# Fitting a minibinder to Rickettsia glutaredoxin 1

A cysteine followed by a proline and a tyrosine marks the site this binder covers on glutaredoxin 1 from Rickettsia felis. Nothing here comes from an assay: every structure and every effect on binding is a model's prediction.

The target sequence: MNKAILHTIIIYTLASCPYCIKAKALLDEKNVVYEEIEVSNFTQEEKEKFIKKSGGKKTVPQIFIDNIHVGGCDALFDLEKEGRLDKLLEGQPKKKMPAAGA

The starting binder, 91 residues long: GPPPPGEYDIDYYDEEEEEIYERVYEAIRDLSFEEQYRIAKELFSRNLESWARLFEDIDREGIMSERERRLFVRRLLESFERIAEERRRRQ

Predicted starting complex, target first:
């Protein structure tokens, strides 16, 4: 029983990656809680596992929603342009709005 | 060669690029968000092909709202602060 992965968003990133920043900014706009995993210090074993779960890609960003591999930044934005991203994000925990705002 | 647009190889590292990130971060971190966005866009587009491509894509997709730009700049500064801090630890 794998209930620990329900309602999760994971994005794998590097700090120097321009499209990682763009992808994170879109998720921030949706106000969803996500986990960022920075790959800079991955061991070789961790890299191999990452590549396998990412469909053979050795690039960032890679985004997973409820353990389903969405793809990278382009894939995320394609979902947004098609009007499908909000539906996919239903049920995800939401960040609290900053009280001081703004 | 560099990775395809929109994809960033997990093994890619370039010390000269890291230097650019640190120098730009130090130059803009205390400016208003409007100046941070404008200056980062100009300097990175001129000096870093991966960033030039990103900003060309953003421009082609239309004008980001003020809220979108603020969120982008927040994550930009966060990323470059991590790079700058990592570089200091290695020195």
């Amino acid at each position: 029983m794998n209930k620990a992965i329900l309602h999760t968003i994971i994005i794998y990133t590097l700090a120097s990656c321009p499209y990682c920043i763009k992808a994170k900014a879109l998720l921030d706009e949706k106000n969803v809680v996500y986990e960022e995993i920075e790959v800079s210090n991955f061991t070789q074993e961790e890299k191999e596992k990452f590549i396998k779960k990412s469909g053979g890609k050795k690039t960032v960003p890679q985004i997973f929603i409820d353990n389903i591999h969405v793809g990278g930044c382009d894939a995320l934005f394609d979902l947004e342009k098609e009007g499908r991203l909000d539906k996919l994000l239903e049920g995800q925990p939401k960040k609290k709005m900053p009280a001081a705002g703004a | 060669g560099p990775p395809p647009p929109g994809e960033y190889d997990i093994d890619y590292y370039d010390e000269e690029e890291e230097e650019i990130y640190e120098r730009v971060y130090e130059a803009i971190r205390d400016l208003s968000f409007e100046e941070q966005y404008r200056i980062a866009k100009e300097l990175f587009s001129r000096n870093l092909e991966s960033w030039a491509r990103l900003f060309e894509d953003i421009d082609r997709e239309g004008i980001m709202s003020e809220r979108e730009r603020r969120l982008f700049v927040r994550r930009l500064l966060e990323s470059f602060e991590r790079i700058a801090e990592e570089r200091r630890r290695r020195q």

A loop near the binder's N-terminus lies against that cysteine, target C17, while binder helices 3 and 4 cover the target helix that follows it. Each candidate is made from the incumbent, the best design so far, and its changes carry forward only if predicted binding improves.

## 1. R70E

Binder R70, on helix 4, has no lasting contact with the target. With R70E, predicted association is favored over the starting design, and this candidate becomes the incumbent. E70 makes no steady contact either, so the contacts don't explain the gain. The shift in overall charge may contribute.

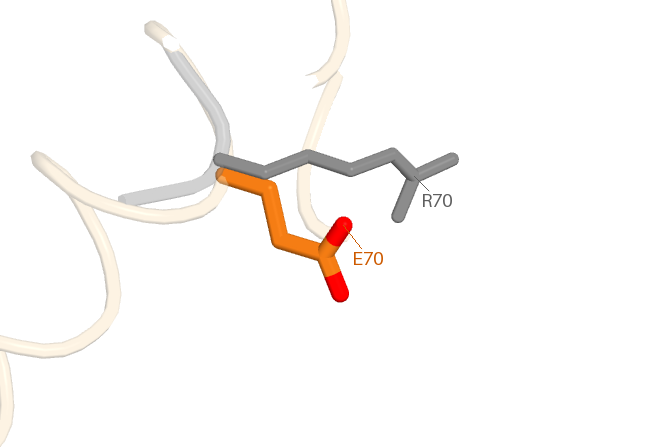
R70E, with the old side chain gray and the new one orange; target residues, blue in other close-ups, are too distant to draw. These views use one predicted model apiece and draw its polar contacts as dashes; some don't hold up in repeat predictions, and the text doesn't count them.

## 2. W51Y

Binder W51, on helix 3, rests against target P18 and I21. With tyrosine here, modelled binding gets far worse. Y51 reaches the same residues, which suggests that the patch needs the broader, more hydrophobic face of tryptophan.

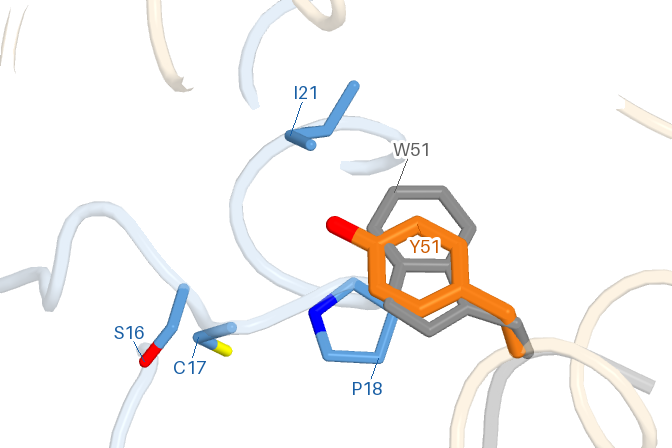
W51Y beside target S16, C17, P18 and I21.

## 3. L76F

Binder L76, on helix 4, only grazes target I21. The predicted affinity of L76F comes out far behind the incumbent's. F76 does settle against I21, but binder Y8 loses its hydrogen bonds to target S16. The rigid ring may be too bulky here, shifting how the binder sits.

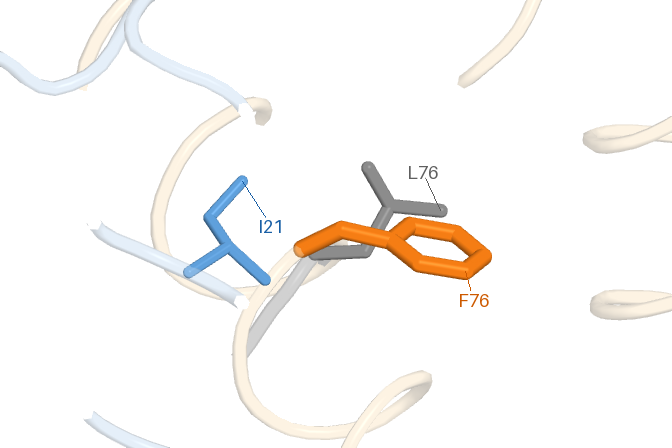
L76F beside target I21.

## 4. R82I

Binder R82, on helix 4, touches target A15 and forms salt bridges with E36 and E38, despite the target's positive K24 nearby. The computed outcome of R82I is negative for binding. I82 keeps only the A15 contact, so the lost charge pairing is the likely cost.

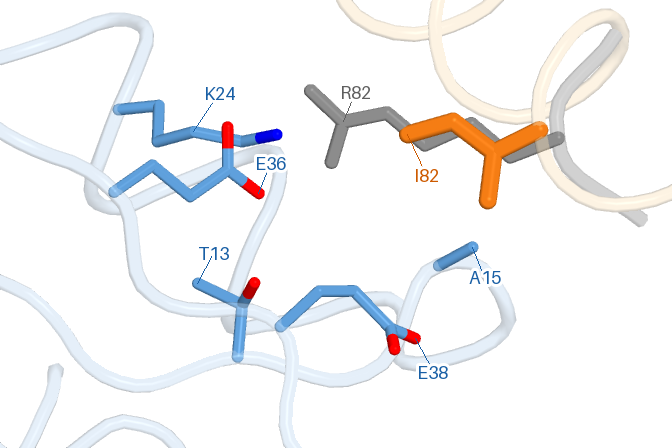
R82I with target A15, K24, E36 and E38.

## 5. S79A

Binder S79, on helix 4, sits against target A15 and I21 and hydrogen-bonds to the A15 backbone. For the binder carrying S79A, predicted association is disfavored. Alanine keeps the packing but has no hydroxyl, suggesting that the hydrogen bond is worth having.

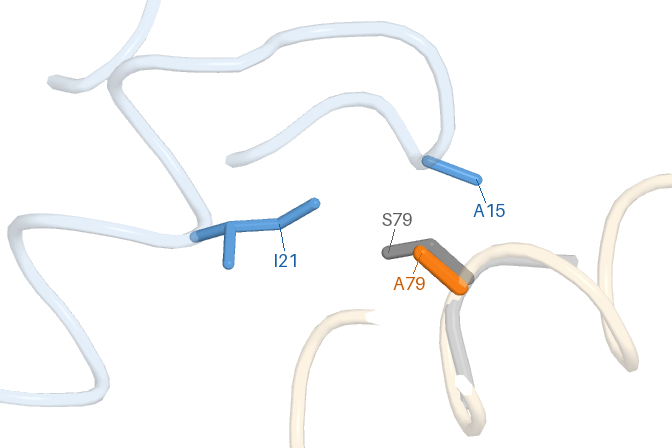
S79A beside target A15 and I21.

## 6. I10L

Binder I10, in the N-terminal loop, nestles among target V39, K47, F50, K58 and T59. With leucine, modelled binding stays about where it was, and I10 is kept. L10 trades target T59 for I51 and retains the backbone hydrogen bond to K58. The pocket seems to accept either hydrophobic shape.

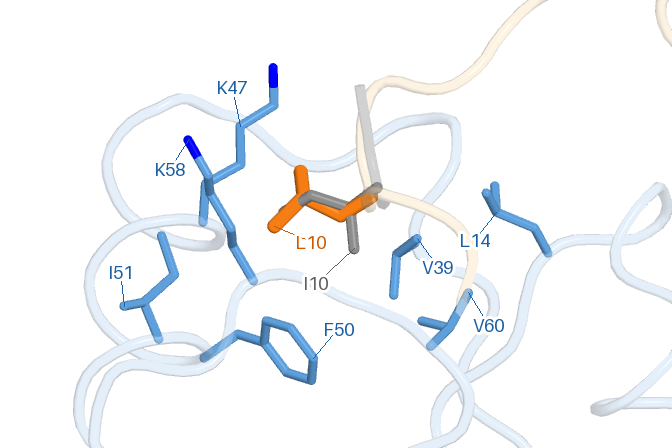
I10L among target V39, K47, F50, I51 and K58.

## 7. R67A

Binder R67, on helix 4, just brushes target D28 and E29. The expected affinity of R67A comes out behind the incumbent's. A67 has no stable contact. Arginine probably helps by attracting this acidic patch, an effect that needs no close packing.

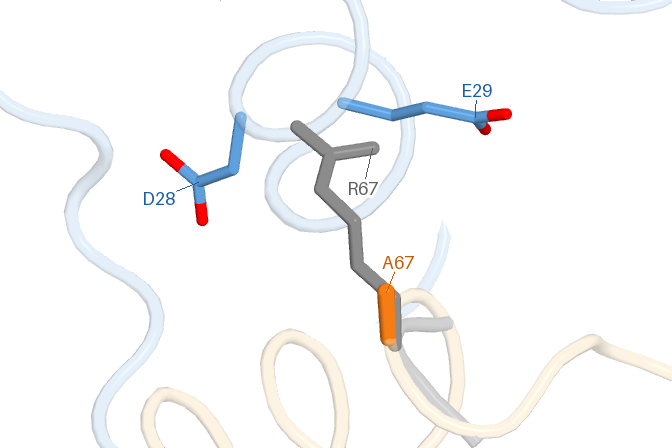
R67A near target D28 and E29.

## 8. Y8Q

In the binder's loop, Y8 lies across target L14, S16, C17, P18 and V60, hydrogen-bonding to S16. The computed result for Y8Q is essentially flat, so tyrosine stays. Q8 still touches L14 and C17, bonds to S16 and pairs its backbone with that of V60. These interactions may matter more than the ring.

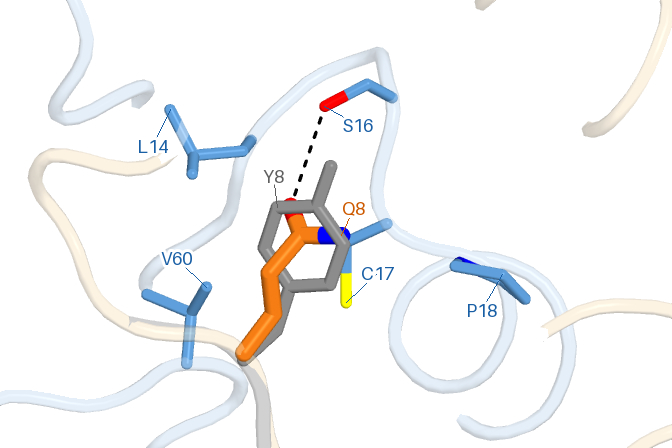
Y8Q with target L14, S16, C17, P18 and V60.

## 9. I10G, R53H and R75V

Binder I10 fills the pocket by target F50, and R53, on helix 3, skims target Y19. R75, on helix 4, leans on target K24, forms a salt bridge with D28 and hydrogen-bonds to Y34. With all three changed, predicted association is strongly disfavored. The model cannot place this binder reliably. An emptied pocket and a lost salt bridge are plausible causes, but no single change can be blamed.

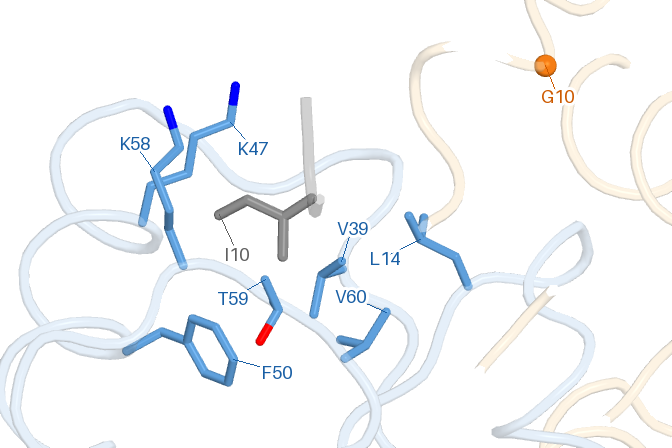
I10G, with the variant laid onto the earlier design's pose, among target V39, K47, F50 and K58.

## 10. I83F

Binder I83, on helix 4, meets target A15 and S16. When it becomes phenylalanine, modelled binding gets much worse. F83 has the same partners, but binder Y8 and Y21 lose their hydrogen bonds to the S16 backbone. The larger ring may disturb the fit around this target loop.

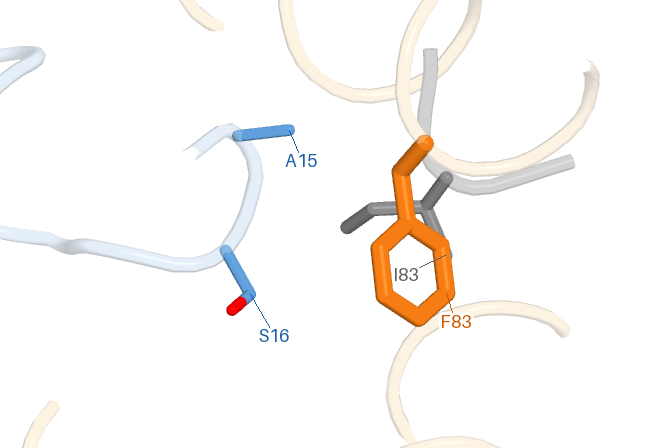
I83F beside target A15 and S16.

## 11. F72V

Binder F72, on helix 4, covers target I21 and K22. The predicted affinity of F72V falls far behind the incumbent's. V72 touches I21 but no longer K22. Valine is probably too short to cover both the isoleucine and the lysine's hydrocarbon stem.

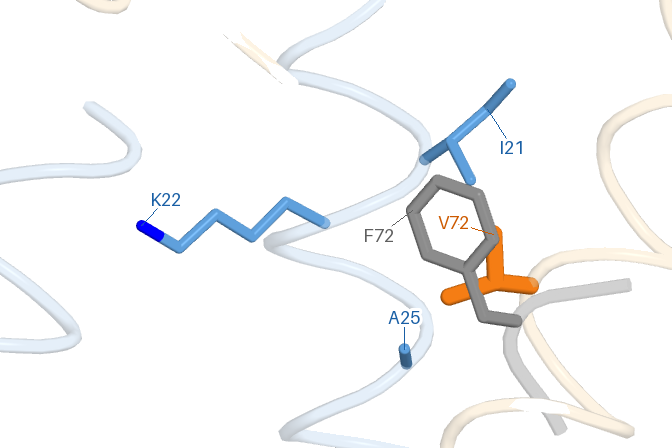
F72V with target I21, K22 and A25.

## 12. D9E, W51I and L76I

Binder D9, in the loop, touches target K58, while W51 covers target P18 and I21, and L76 grazes I21. Computed together, these changes are strongly negative for binding. No trustworthy pose emerges, so new contacts cannot be read. Candidate 2 makes the loss of tryptophan a suspect, though this candidate doesn't isolate it.

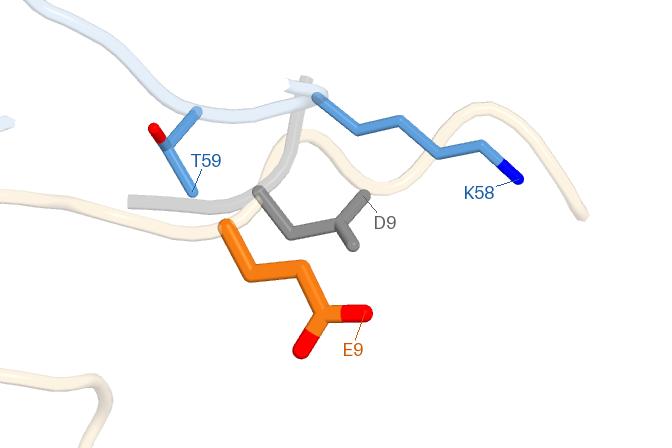
D9E beside target K58 and T59.

## 13. R82S

Binder R82, which pairs with target E36 and E38 and touches A15, now becomes serine. Predicted association is heavily disfavored relative to the incumbent. S82 holds no steady contact, and binder S79 loses its bond to A15. Isoleucine kept some packing and cost less, so both arginine's reach and its charge appear useful.

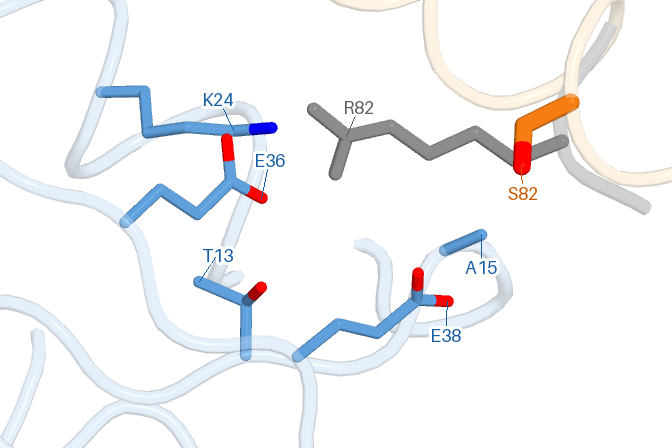
R82S with target A15, K24, E36 and E38.

## 14. Y21A

Binder Y21 reaches from helix 1 to touch target S16 and hydrogen-bond to its backbone. With alanine, modelled binding gets worse. A21 loses these contacts, and binder Y8 also loses its bonds to S16. The tyrosine probably helps steady this corner of the interface.

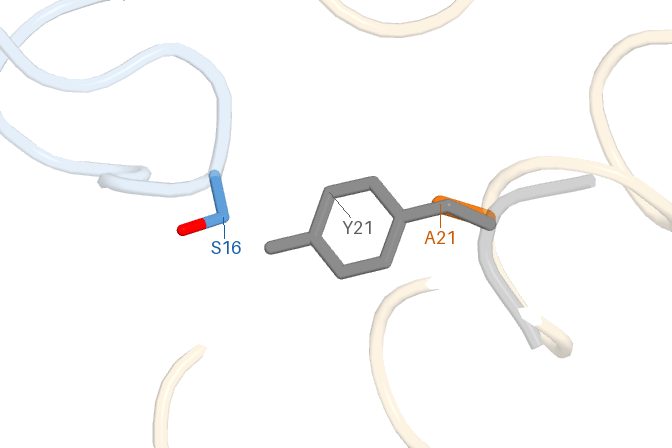
Y21A near target S16.

## 15. E61T, I63D and E68A

Binder E61, on helix 3, forms a salt bridge with target K22. I63, in the following loop, has no steady partner, and E68, on helix 4, sits against the like-charged target E29. This candidate's predicted affinity comes out ahead, and all three changes join R70E in the incumbent.

T61 lets go of K22, but D63 takes over the salt bridge and touches target F77. A68 only brushes target A25 and E29. Binder M64 now lies against K22 and F77, and binder S65 hydrogen-bonds to E29. Reduced repulsion and a better-seated loop may both help, but their shares cannot be separated.

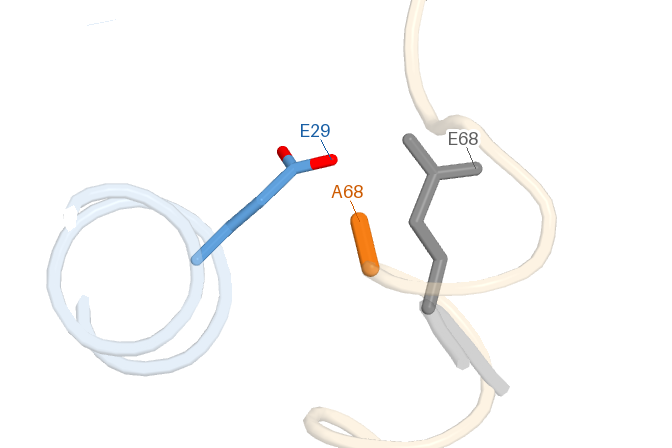
E68A beside target E29.

## 16. I10M

Binder I10 still sits among target V39, K47, F50, K58 and T59. Against the new incumbent, the computed effect of I10M is about neutral, and the change is dropped. Like leucine, methionine swaps target T59 for I51 and keeps the backbone bond to K58, again suggesting an accommodating pocket.

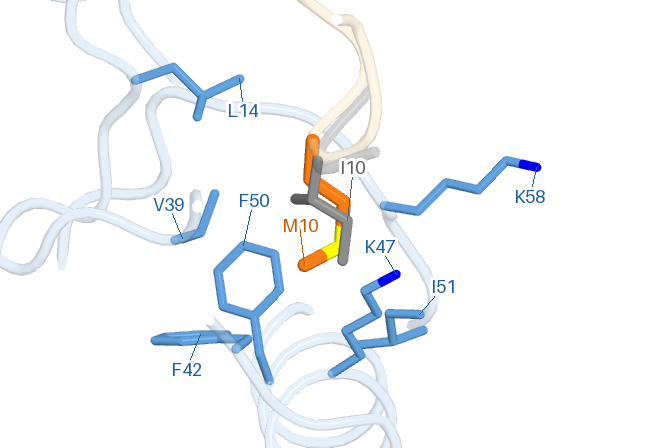
I10M among target V39, K47, F50, I51 and K58.

## 17. A84K

Binder A84, on helix 4, makes no persistent target contact. With A84K, predicted association is favored, giving a new incumbent. K84 has no steady partner either, although binder Y8 regains hydrogen bonds to target S16 and binder R82 gains contact with target A15. The effect may be indirect, and the contacts leave its cause open.

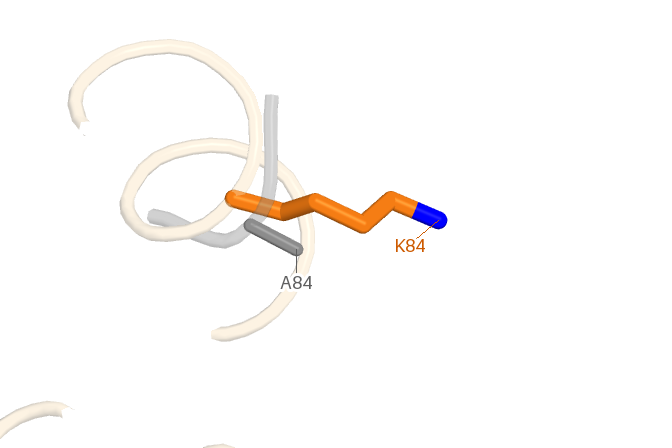
A84K, with no target residue near enough to draw.

## 18. I10M

The same change is made with K84 in place, replacing binder I10 in its pocket by target V39 and F50. Modelled binding stays roughly where it was, and isoleucine remains. M10 makes the same contacts as before, so the pocket's tolerance seems to hold in this background too.

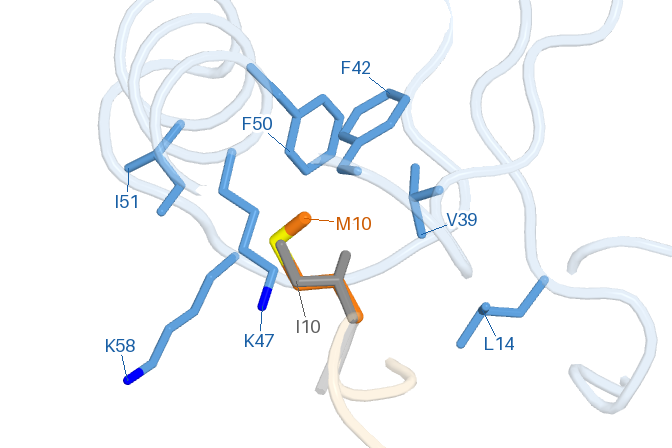
I10M with target V39, F42, K47, F50 and I51.

## 19. L54M

Binder L54, on helix 3, lies against target P18, Y19 and K22. The expected affinity of L54M comes out behind the incumbent's. M54 keeps those partners and adds a backbone hydrogen bond to Y19, but binder D63 loses its salt bridge to K22 and binder Y8 its bonds to target S16. The longer, more flexible chain may unsettle the fit around K22.

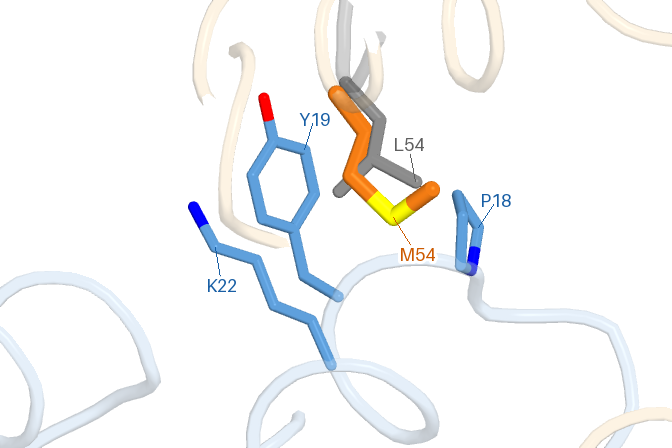
L54M beside target P18, Y19 and K22.

## What this target wants

The best design is candidate 17, carrying R70E, E61T, I63D, E68A and A84K. It is predicted to bind far better than the start, with a confidently modelled interface.

Its sequence: GPPPPGEYDIDYYDEEEEEIYERVYEAIRDLSFEEQYRIAKELFSRNLESWARLFEDIDRTGDMSERARELFVRRLLESFERIKEERRRRQ

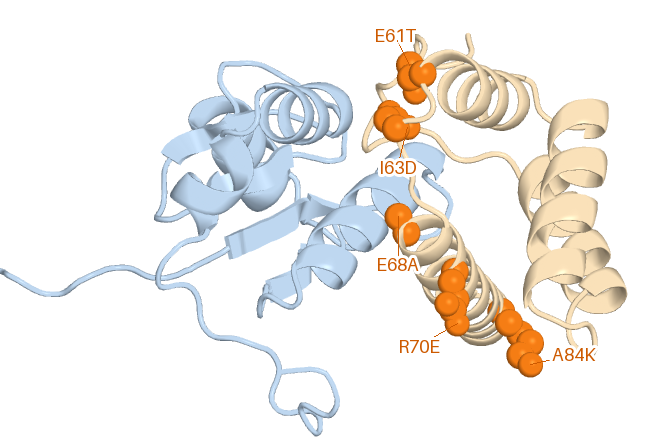
The final complex, with the target pale blue, the binder pale orange and side chains that differ from the start as orange spheres.

The predictions favor a closely fitted hydrophobic cover over target P18, I21 and K22, made of tryptophan at binder position 51, leucine at 54 and phenylalanine at 72. Beside it, they favor hydroxyls on binder S79 and Y21 that reach the target backbone at A15 and S16.

Around that core, they favor complementary charge: binder R82 facing target E36 and E38, and binder R67 near target D28 and E29. Binder T61, D63 and A68 are favored as a set, keeping an acid on target K22 while removing one from beside E29. Binder E70 and K84 also improve predicted binding, without steady contacts of their own.

The binder's N-terminal loop, paired backbone to backbone with target K58 and V60, looks more forgiving. Position 8 accepts tyrosine or glutamine, and position 10 accepts isoleucine, leucine or methionine.

The predictions argue against shrinking binder W51 or F72, giving up the arginines at 67 or 82, and putting phenylalanine at 76 or 83, where the smaller aliphatic side chains fare much better.